The target is a 3-hydroxylacyl-ACP dehydratase from Betaproteobacteria: MLGRDAIAARIPHTGRMVLLDHVLEWDAQSIRCATRSHLDANNPLRDPGGLPVWAGVEYAAQAAAVHGSLLAGGAPRLGYLALARDVRPHCERLDSIEGELVARVTVVHADPAGAIYDFELTCATRVLLTGRATLMYAKVSA

The starting design is a 77-residue minibinder: GMTLNELFQLALKLRIRIFKLNHQIVGGNPSEATKQKIKAKILPLIEEHYEVAAKDLGDKEKAKKIKQMVRDYFMSQ

The two are predicted to dock like this:
């Protein structure tokens, strides 16, 4: 099981900006990552009203970045979330969701320059946020 | 100056504000006039987000293309 340290090694973020706790499972098409960081009062994406559901896009983006790194043989793949489209919320805030969040991302398209993922953020059977994320990868060094 | 983590946090918070505003268009039923007012609020947030995030991309042409793609998407709502 890939834990928080393994996730942090595959994304550019450090400290509390590492939003995912561990990888549940992954294959060539998808990854599921779990976390309770939405319940942390020190979550850096909180505002005075709590943790907006829209922060879930970053949860999905980090899961997609981890997936891209795993597909590339484990090396960090520096990715930028270029666009999240068709983002649909089913709640207002994540900090009130009692239980573990799961970010599931599924490859729609991938090439050396980037990837498109469908994403779903859930708690148990409850869907909280869905959408489609486009990641752009940094230029590979010659 | 801001640290790299502070820049990431600011960029993400700007993106969250953009999604919240866009949801007033796609999740509601605004008049065309109201839709255009919301889009006018979104545009400067896109500009500010890409100013903050451009330092991490390392490629000015790629950053410009990404910004244009994002503008096209949100203005088409």
């Amino acid at each position: 099981m890939l834990g928080r340290d393994a996730i942090a090694a595959r994304i550019p973020h450090t400290g509390r900006m590492v939003l995912l706790d561990h990888v549940l499972e992954w294959d060539a098409q998808s990854i599921r990552c779990a976390t309770r960081s939405h319940l942390d009062a020190n979550n850096p994406l909180r505002d005075p009203g709590g943790l907006p559901v829209w922060a879930g896009v970053e949860y999905a983006a980090q899961a997609a970045a981890v997936h891209g790194s795993l597909l590339a043989g484990g090396a960090p793949r520096l990715g930028y979330l270029a666009l999240a489209r068709d983002v649909r919320p089913h709640c207002e805030r994540l900090d009130s969701i009692e239980g573990e969040l799961v970010a599931r991302v599924t490859v729609v398209h991938a090439d050396p320059a980037g990837a498109i993922y469908d994403f779903e953020l859930t708690c148990a059977t409850r869907v909280l946020l869905t959408g489609r994320a486009t990641l752009m990868y940094a230029k590979v060094s010659a | 100056g801001m640290t790299l983590n502070e820049l990431f946090q600011l960029a993400l918070k700007l993106r969250i504000r953009i999604f919240k505003l866009n949801h007033q268009i796609v999740g509601g039923n605004p008049s065309e006039a109201t839709k255009q007012k919301i889009k006018a609020k979104i545009l400067p947030l896109i500009e500010e987000h890409y100013e903050v995030a451009a330092k991490d991309l390392g490629d000015k042409e790629k950053a410009k293309k990404i910004k244009q793609m994002v503008r096209d998407y949100f203005m088409s709502q």

The binder's first helix runs from the target loops around His13 and Pro44 to a hydrophobic patch at Trp54. Its second helix meets target Tyr80, and its third lies along the strand carrying target Ala82, Leu83 and Arg85. Every structure and binding verdict here comes from prediction rather than measurement. Each step mutates the incumbent, the best design so far.

The first step tests asparagine 5 to arginine with arginine 15 to methionine, and the result is a large loss in predicted binding. Binder Asn5 normally hydrogen-bonds to target Thr14, and Arg15 to the backbone of target Leu81. The variant has no reliable pose, so neither mutation can be singled out.

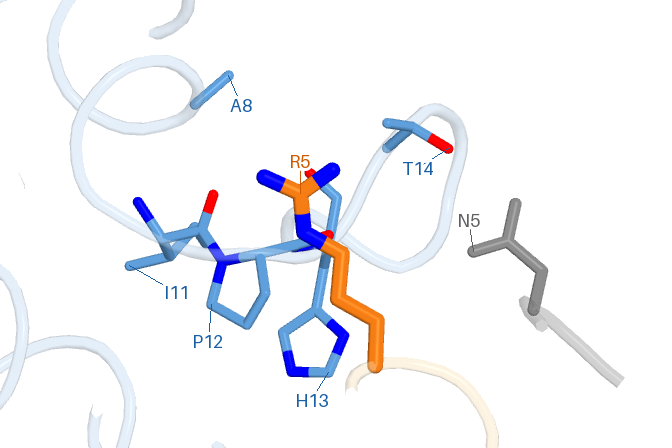
Asparagine 5 to arginine on the earlier pose (old side chain gray, new orange), with target Ala8, Ile11, Pro12, His13 and Thr14 in blue. Here and below, any dashes link polar atoms that lie close in one sampled model; the text counts only contacts that most of the models share.

Here's what isoleucine 16 to methionine does: it raises predicted affinity. The side chain keeps target Trp54 and Ala55 and trades Pro52 for Leu45, while binder Phe8 picks up target Met17 and Glu58. Flexible, unbranched methionine may fit this patch better, although binder Asn5 and Arg15 lose hydrogen bonds. This variant becomes the incumbent.

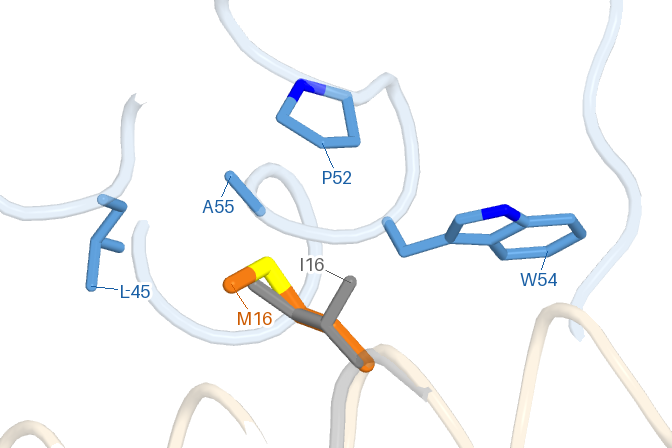
Isoleucine 16 to methionine, with target Leu45, Pro52, Trp54 and Ala55.

In silico, methionine 16 to leucine, phenylalanine 19 to leucine and lysine 37 to arginine leave affinity on par with the incumbent. Both leucines hold target Trp54, though they give up target Leu45 and Ala84 respectively. Position 37 makes no lasting contact either way. The incumbent stays, as it does after any tie.

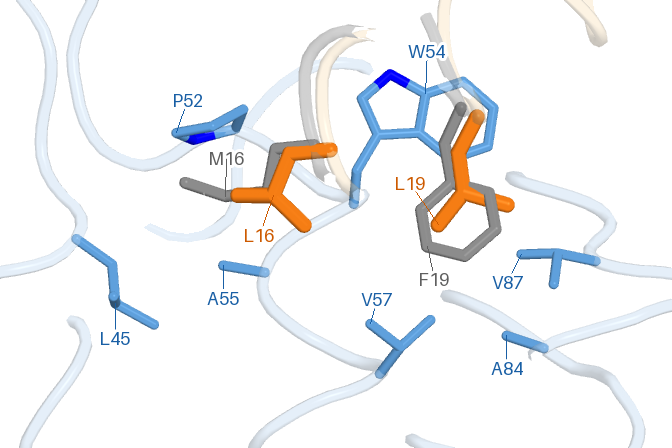
Methionine 16 and phenylalanine 19 to leucine, with target Trp54, Ala55, Val57 and Val87.

The predicted affinity class for phenylalanine 8 to isoleucine is unaltered. Isoleucine keeps target His13 but lets go of Met17 and Glu58, while binder Asn5 bonds to target Thr14 again. The aromatic ring appears dispensable.

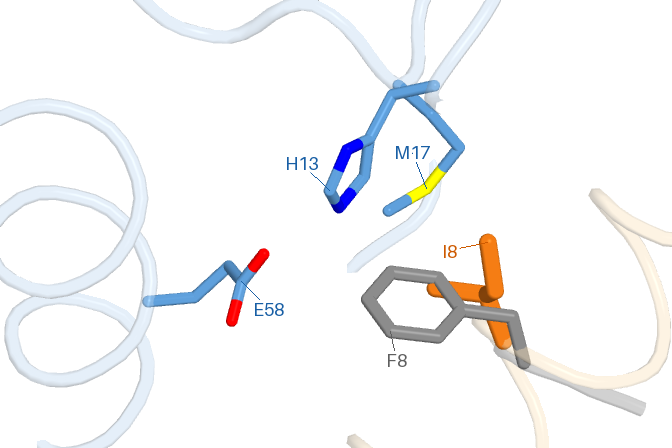
Phenylalanine 8 to isoleucine, with target His13, Met17 and Glu58.

With methionine 16 to phenylalanine and lysine 20 to isoleucine, modelled affinity decreases sharply. Both original residues rest against target Trp54. A rigid ring and a branched chain might crowd it, but there is no trustworthy pose to check.

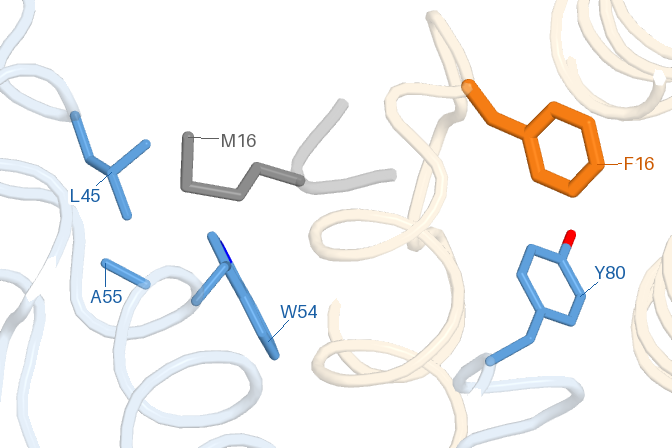
Methionine 16 to phenylalanine on the earlier pose, with target Leu45, Trp54, Ala55 and Tyr80.

Next come phenylalanine 19 to tyrosine, histidine 49 to methionine and tyrosine 73 to arginine, and the result is a large loss in computed binding. Position 19 loses target Val87, and position 49 its hydrogen bond to target Tyr80. Binder Arg73 gives up the backbone bond to target Asp86 and puts a positive charge beside target Arg85. Repulsion is plausible, but any of the three could contribute.

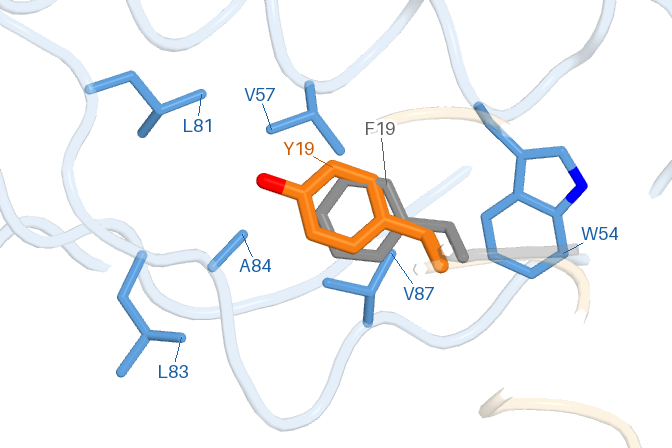
Phenylalanine 19 to tyrosine, with target Trp54, Val57, Ala84 and Val87.

Here's what glutamine 9 to arginine, lysine 13 to glutamine and leucine 57 to glutamine do: they greatly lower predicted affinity. The first two replace residues touching target Pro44, and the third swaps a greasy partner of target Tyr80 for a polar one. Without a dependable pose, the cause stays open.

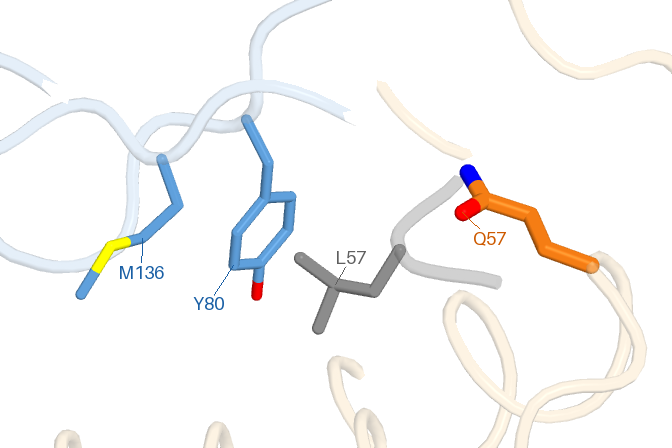
Leucine 57 to glutamine on the earlier pose, with target Tyr80 and Met136.

In silico, the lysine 20 to phenylalanine variant's affinity declines steeply, and no convincing pose remains. The lysine lies against target Trp54. Since the isoleucine variant also fares badly, albeit with another mutation, this spot may need a flexible chain with a polar tip.

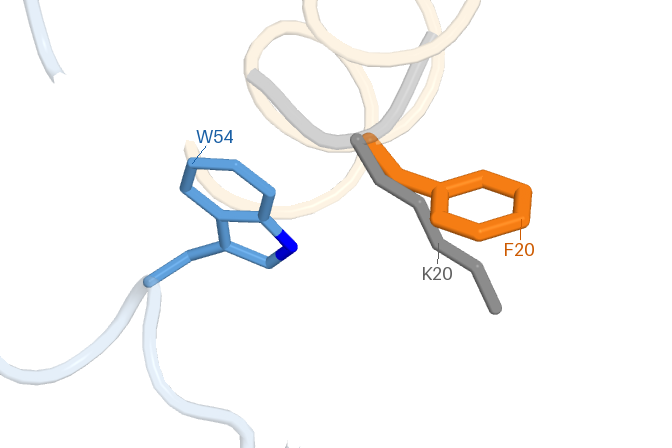
Lysine 20 to phenylalanine on the earlier pose, with target Trp54.

For leucine 12 to alanine with phenylalanine 19 to leucine, the predicted affinity class is improved. Alanine still reaches target Leu45 and Glu58, leucine keeps target Trp54, Val57 and Val87, and binder Asn5 regains its hold on target Thr14. Smaller side chains may let the helix settle, though neither earns the credit alone. Both carry forward.

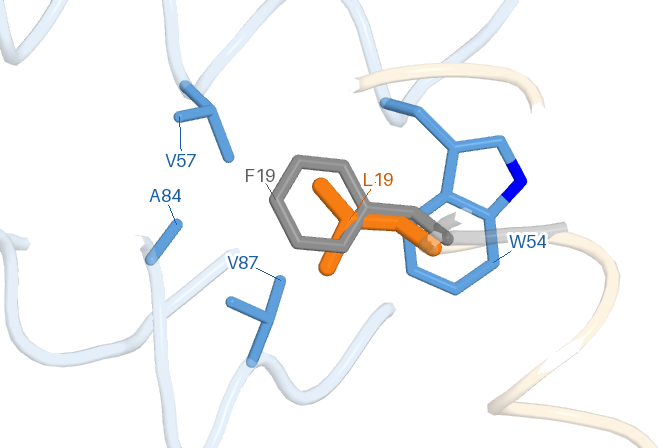
Phenylalanine 19 to leucine, with target Trp54, Val57, Ala84 and Val87.

The glutamine 9 to valine variant's expected affinity is maintained. Glutamine touches target Met17 and bonds to the backbone of target Pro44, whereas valine only grazes these loops. The thinner contacts don't explain the tie.

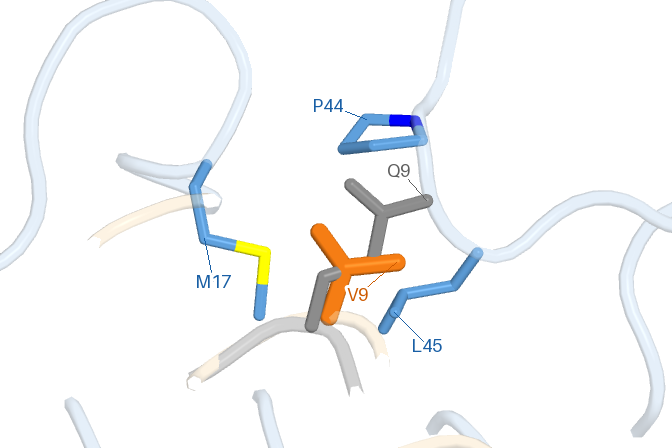
Glutamine 9 to valine, with target Met17, Pro44 and Leu45.

The next step pairs histidine 49 to leucine with tyrosine 73 to aspartate, and the result is a loss in predicted binding. Leucine cannot keep histidine's hydrogen bond to target Tyr80. Aspartate forms a salt bridge with target Arg85 but abandons Leu83 and the Asp86 backbone. The charge pair apparently cannot cover the combined losses.

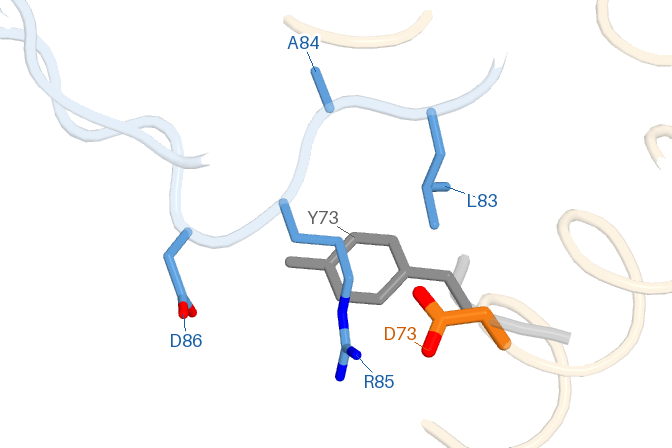
Tyrosine 73 to aspartate, with target Leu83, Ala84, Arg85 and Asp86.

Here's what lysine 13 to arginine and isoleucine 66 to glutamate do: they leave modelled affinity about the same. Arginine adds a backbone hydrogen bond to target Arg46, while glutamate keeps target Met136 but loses Tyr80 and Ala82. The effects may cancel, or both may be small.

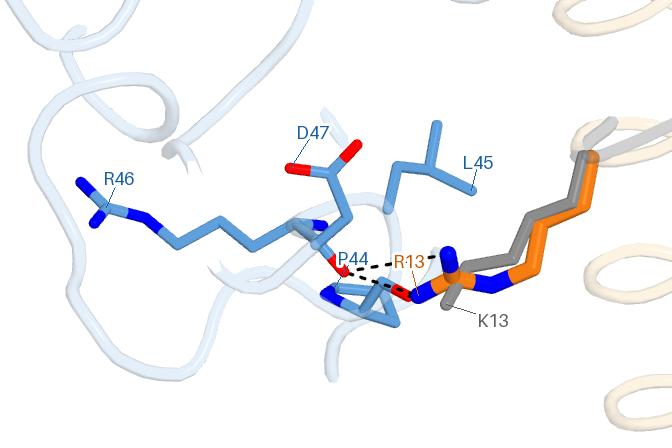
Lysine 13 to arginine, with target Pro44, Leu45, Arg46 and Asp47.

In silico, phenylalanine 8 to leucine matches the incumbent's affinity. Leucine covers target Pro12 and His13 just as the ring does, again suggesting that a medium-sized hydrophobic side chain suffices.

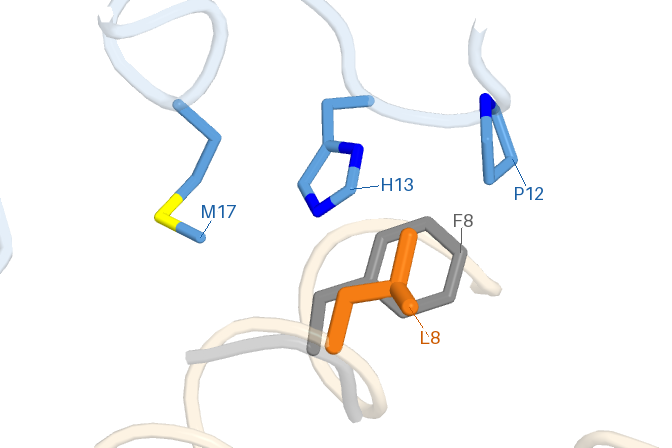
Phenylalanine 8 to leucine, with target Pro12, His13 and Met17.

For glutamine 9 to histidine with arginine 15 to proline, predicted affinity is severely compromised. In the incumbent, Gln9 bonds to target Pro44, while Arg15 pairs with target Glu58 and bonds to the Leu81 backbone. Proline can do neither of arginine's jobs and tends to break helices. It is the likelier culprit, but no reliable pose confirms that.

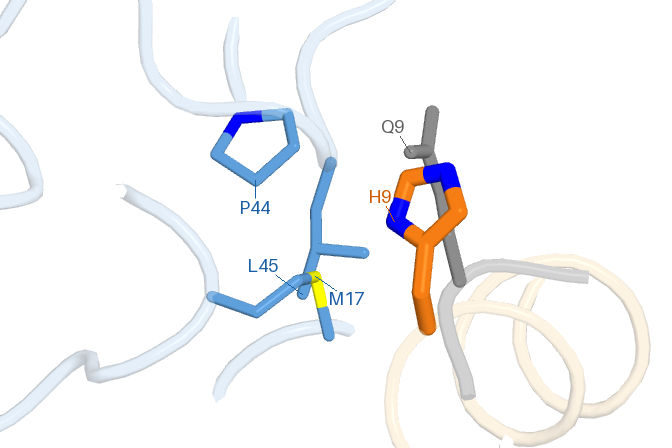
Glutamine 9 to histidine on the earlier pose, with target Met17, Pro44 and Leu45.

With asparagine 5 to threonine and isoleucine 66 to asparagine, computed affinity holds steady. Threonine, also small and polar, preserves the hydrogen bonds to target Thr14. Asparagine retains only target Met136, as glutamate does, so position 66 seems tolerant.

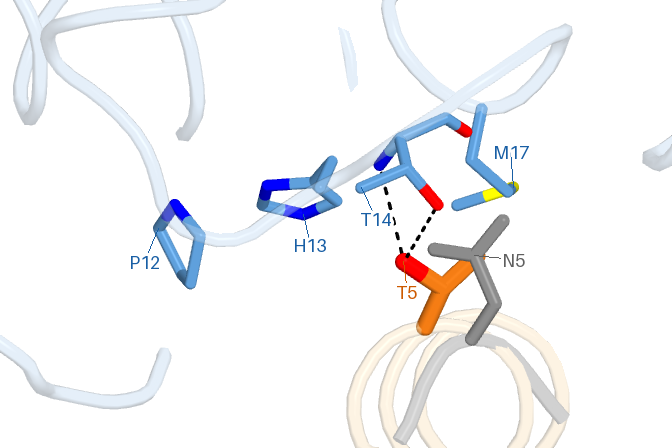
Asparagine 5 to threonine, with target Pro12, His13, Thr14 and Met17.

Testing methionine 16 to tyrosine with phenylalanine 74 to tryptophan gives a loss in predicted binding. Tyrosine drops target Leu45, and nearby binder Leu19 loses target Val57, while tryptophan stays on target Leu83. A ring may fit poorly at position 16, though neither aromatic is tested there alone.

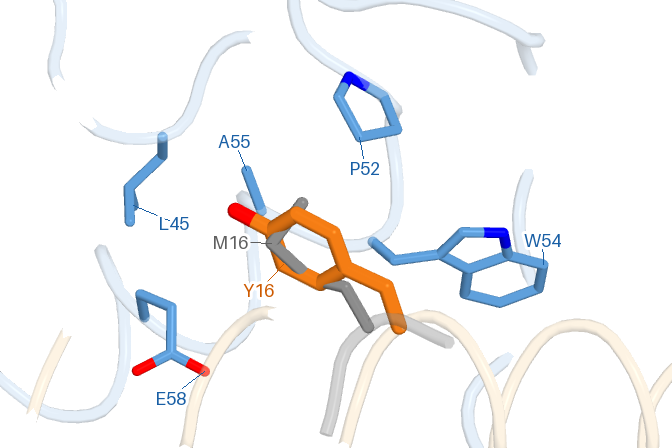
Methionine 16 to tyrosine, with target Leu45, Pro52, Trp54 and Ala55.

Here's what phenylalanine 8 to leucine, aspartate 56 to valine and valine 70 to glutamine do: they raise predicted affinity. Leucine keeps target Pro12 and His13, valine offers target Tyr80 a nonpolar neighbor, and glutamine turns a glancing contact into a hydrogen bond with the backbone of target Ala82. Binder Arg15 also gains a bond to Tyr80. Leucine alone is neutral, so the gain probably involves one or both of the others. All three carry forward.

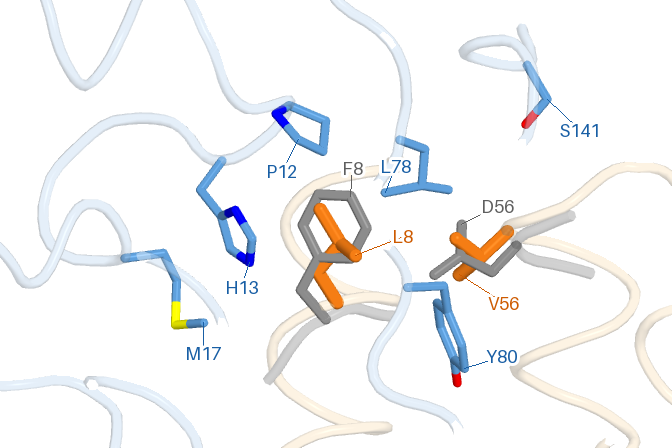
Phenylalanine 8 to leucine and aspartate 56 to valine, with target Pro12, His13, Leu78 and Tyr80.

In silico, arginine 15 to tryptophan leaves affinity level with the incumbent. Tryptophan gives up the salt bridge to target Glu58 and the bond to Tyr80, but keeps the Leu81 backbone bond and spreads across target Ala82, Leu83 and Ala84. The added packing may compensate.

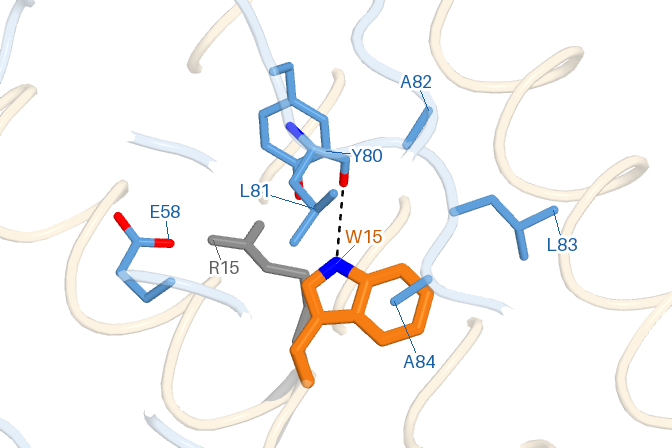
Arginine 15 to tryptophan, with target Glu58 and Tyr80 through Ala84.

The best design overall carries Leu8, Ala12, Met16, Leu19, Val56 and Gln70, and is predicted to bind far better than the start, with a confidently modelled interface: GMTLNELLQLAAKLRMRILKLNHQIVGGNPSEATKQKIKAKILPLIEEHYEVAAKVLGDKEKAKKIKQMQRDYFMSQ

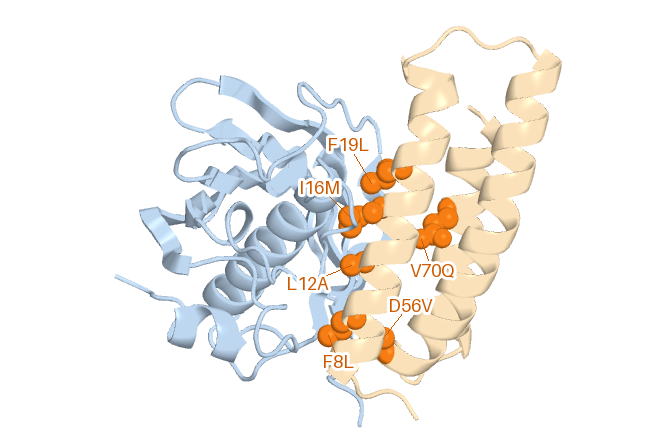
The final complex, target pale blue and binder pale orange, with side chains that differ from the start as orange spheres.

Against this target, the predictions favor modest or flexible side chains along the first helix. Binder Met16 and Leu19 cover the target's Trp54 patch, with small Ala12 nearby and Lys20 alongside. At the target's His13 loop, a small polar residue suits binder position 5 and a hydrophobic one position 8.

Along the target's strand, they favor packing combined with hydrogen bonds to the backbone: binder arginine or tryptophan 15 to target Leu81, Gln70 to target Ala82, and Tyr73 to target Asp86. Binder His49, Val56 and Leu57 surround target Tyr80.

The clearest thing to avoid is phenylalanine at binder position 20. With less certainty, since these come with other mutations, the predictions also disfavor aromatics at 16, proline or methionine at 15, and a charged residue of either sign in place of Tyr73.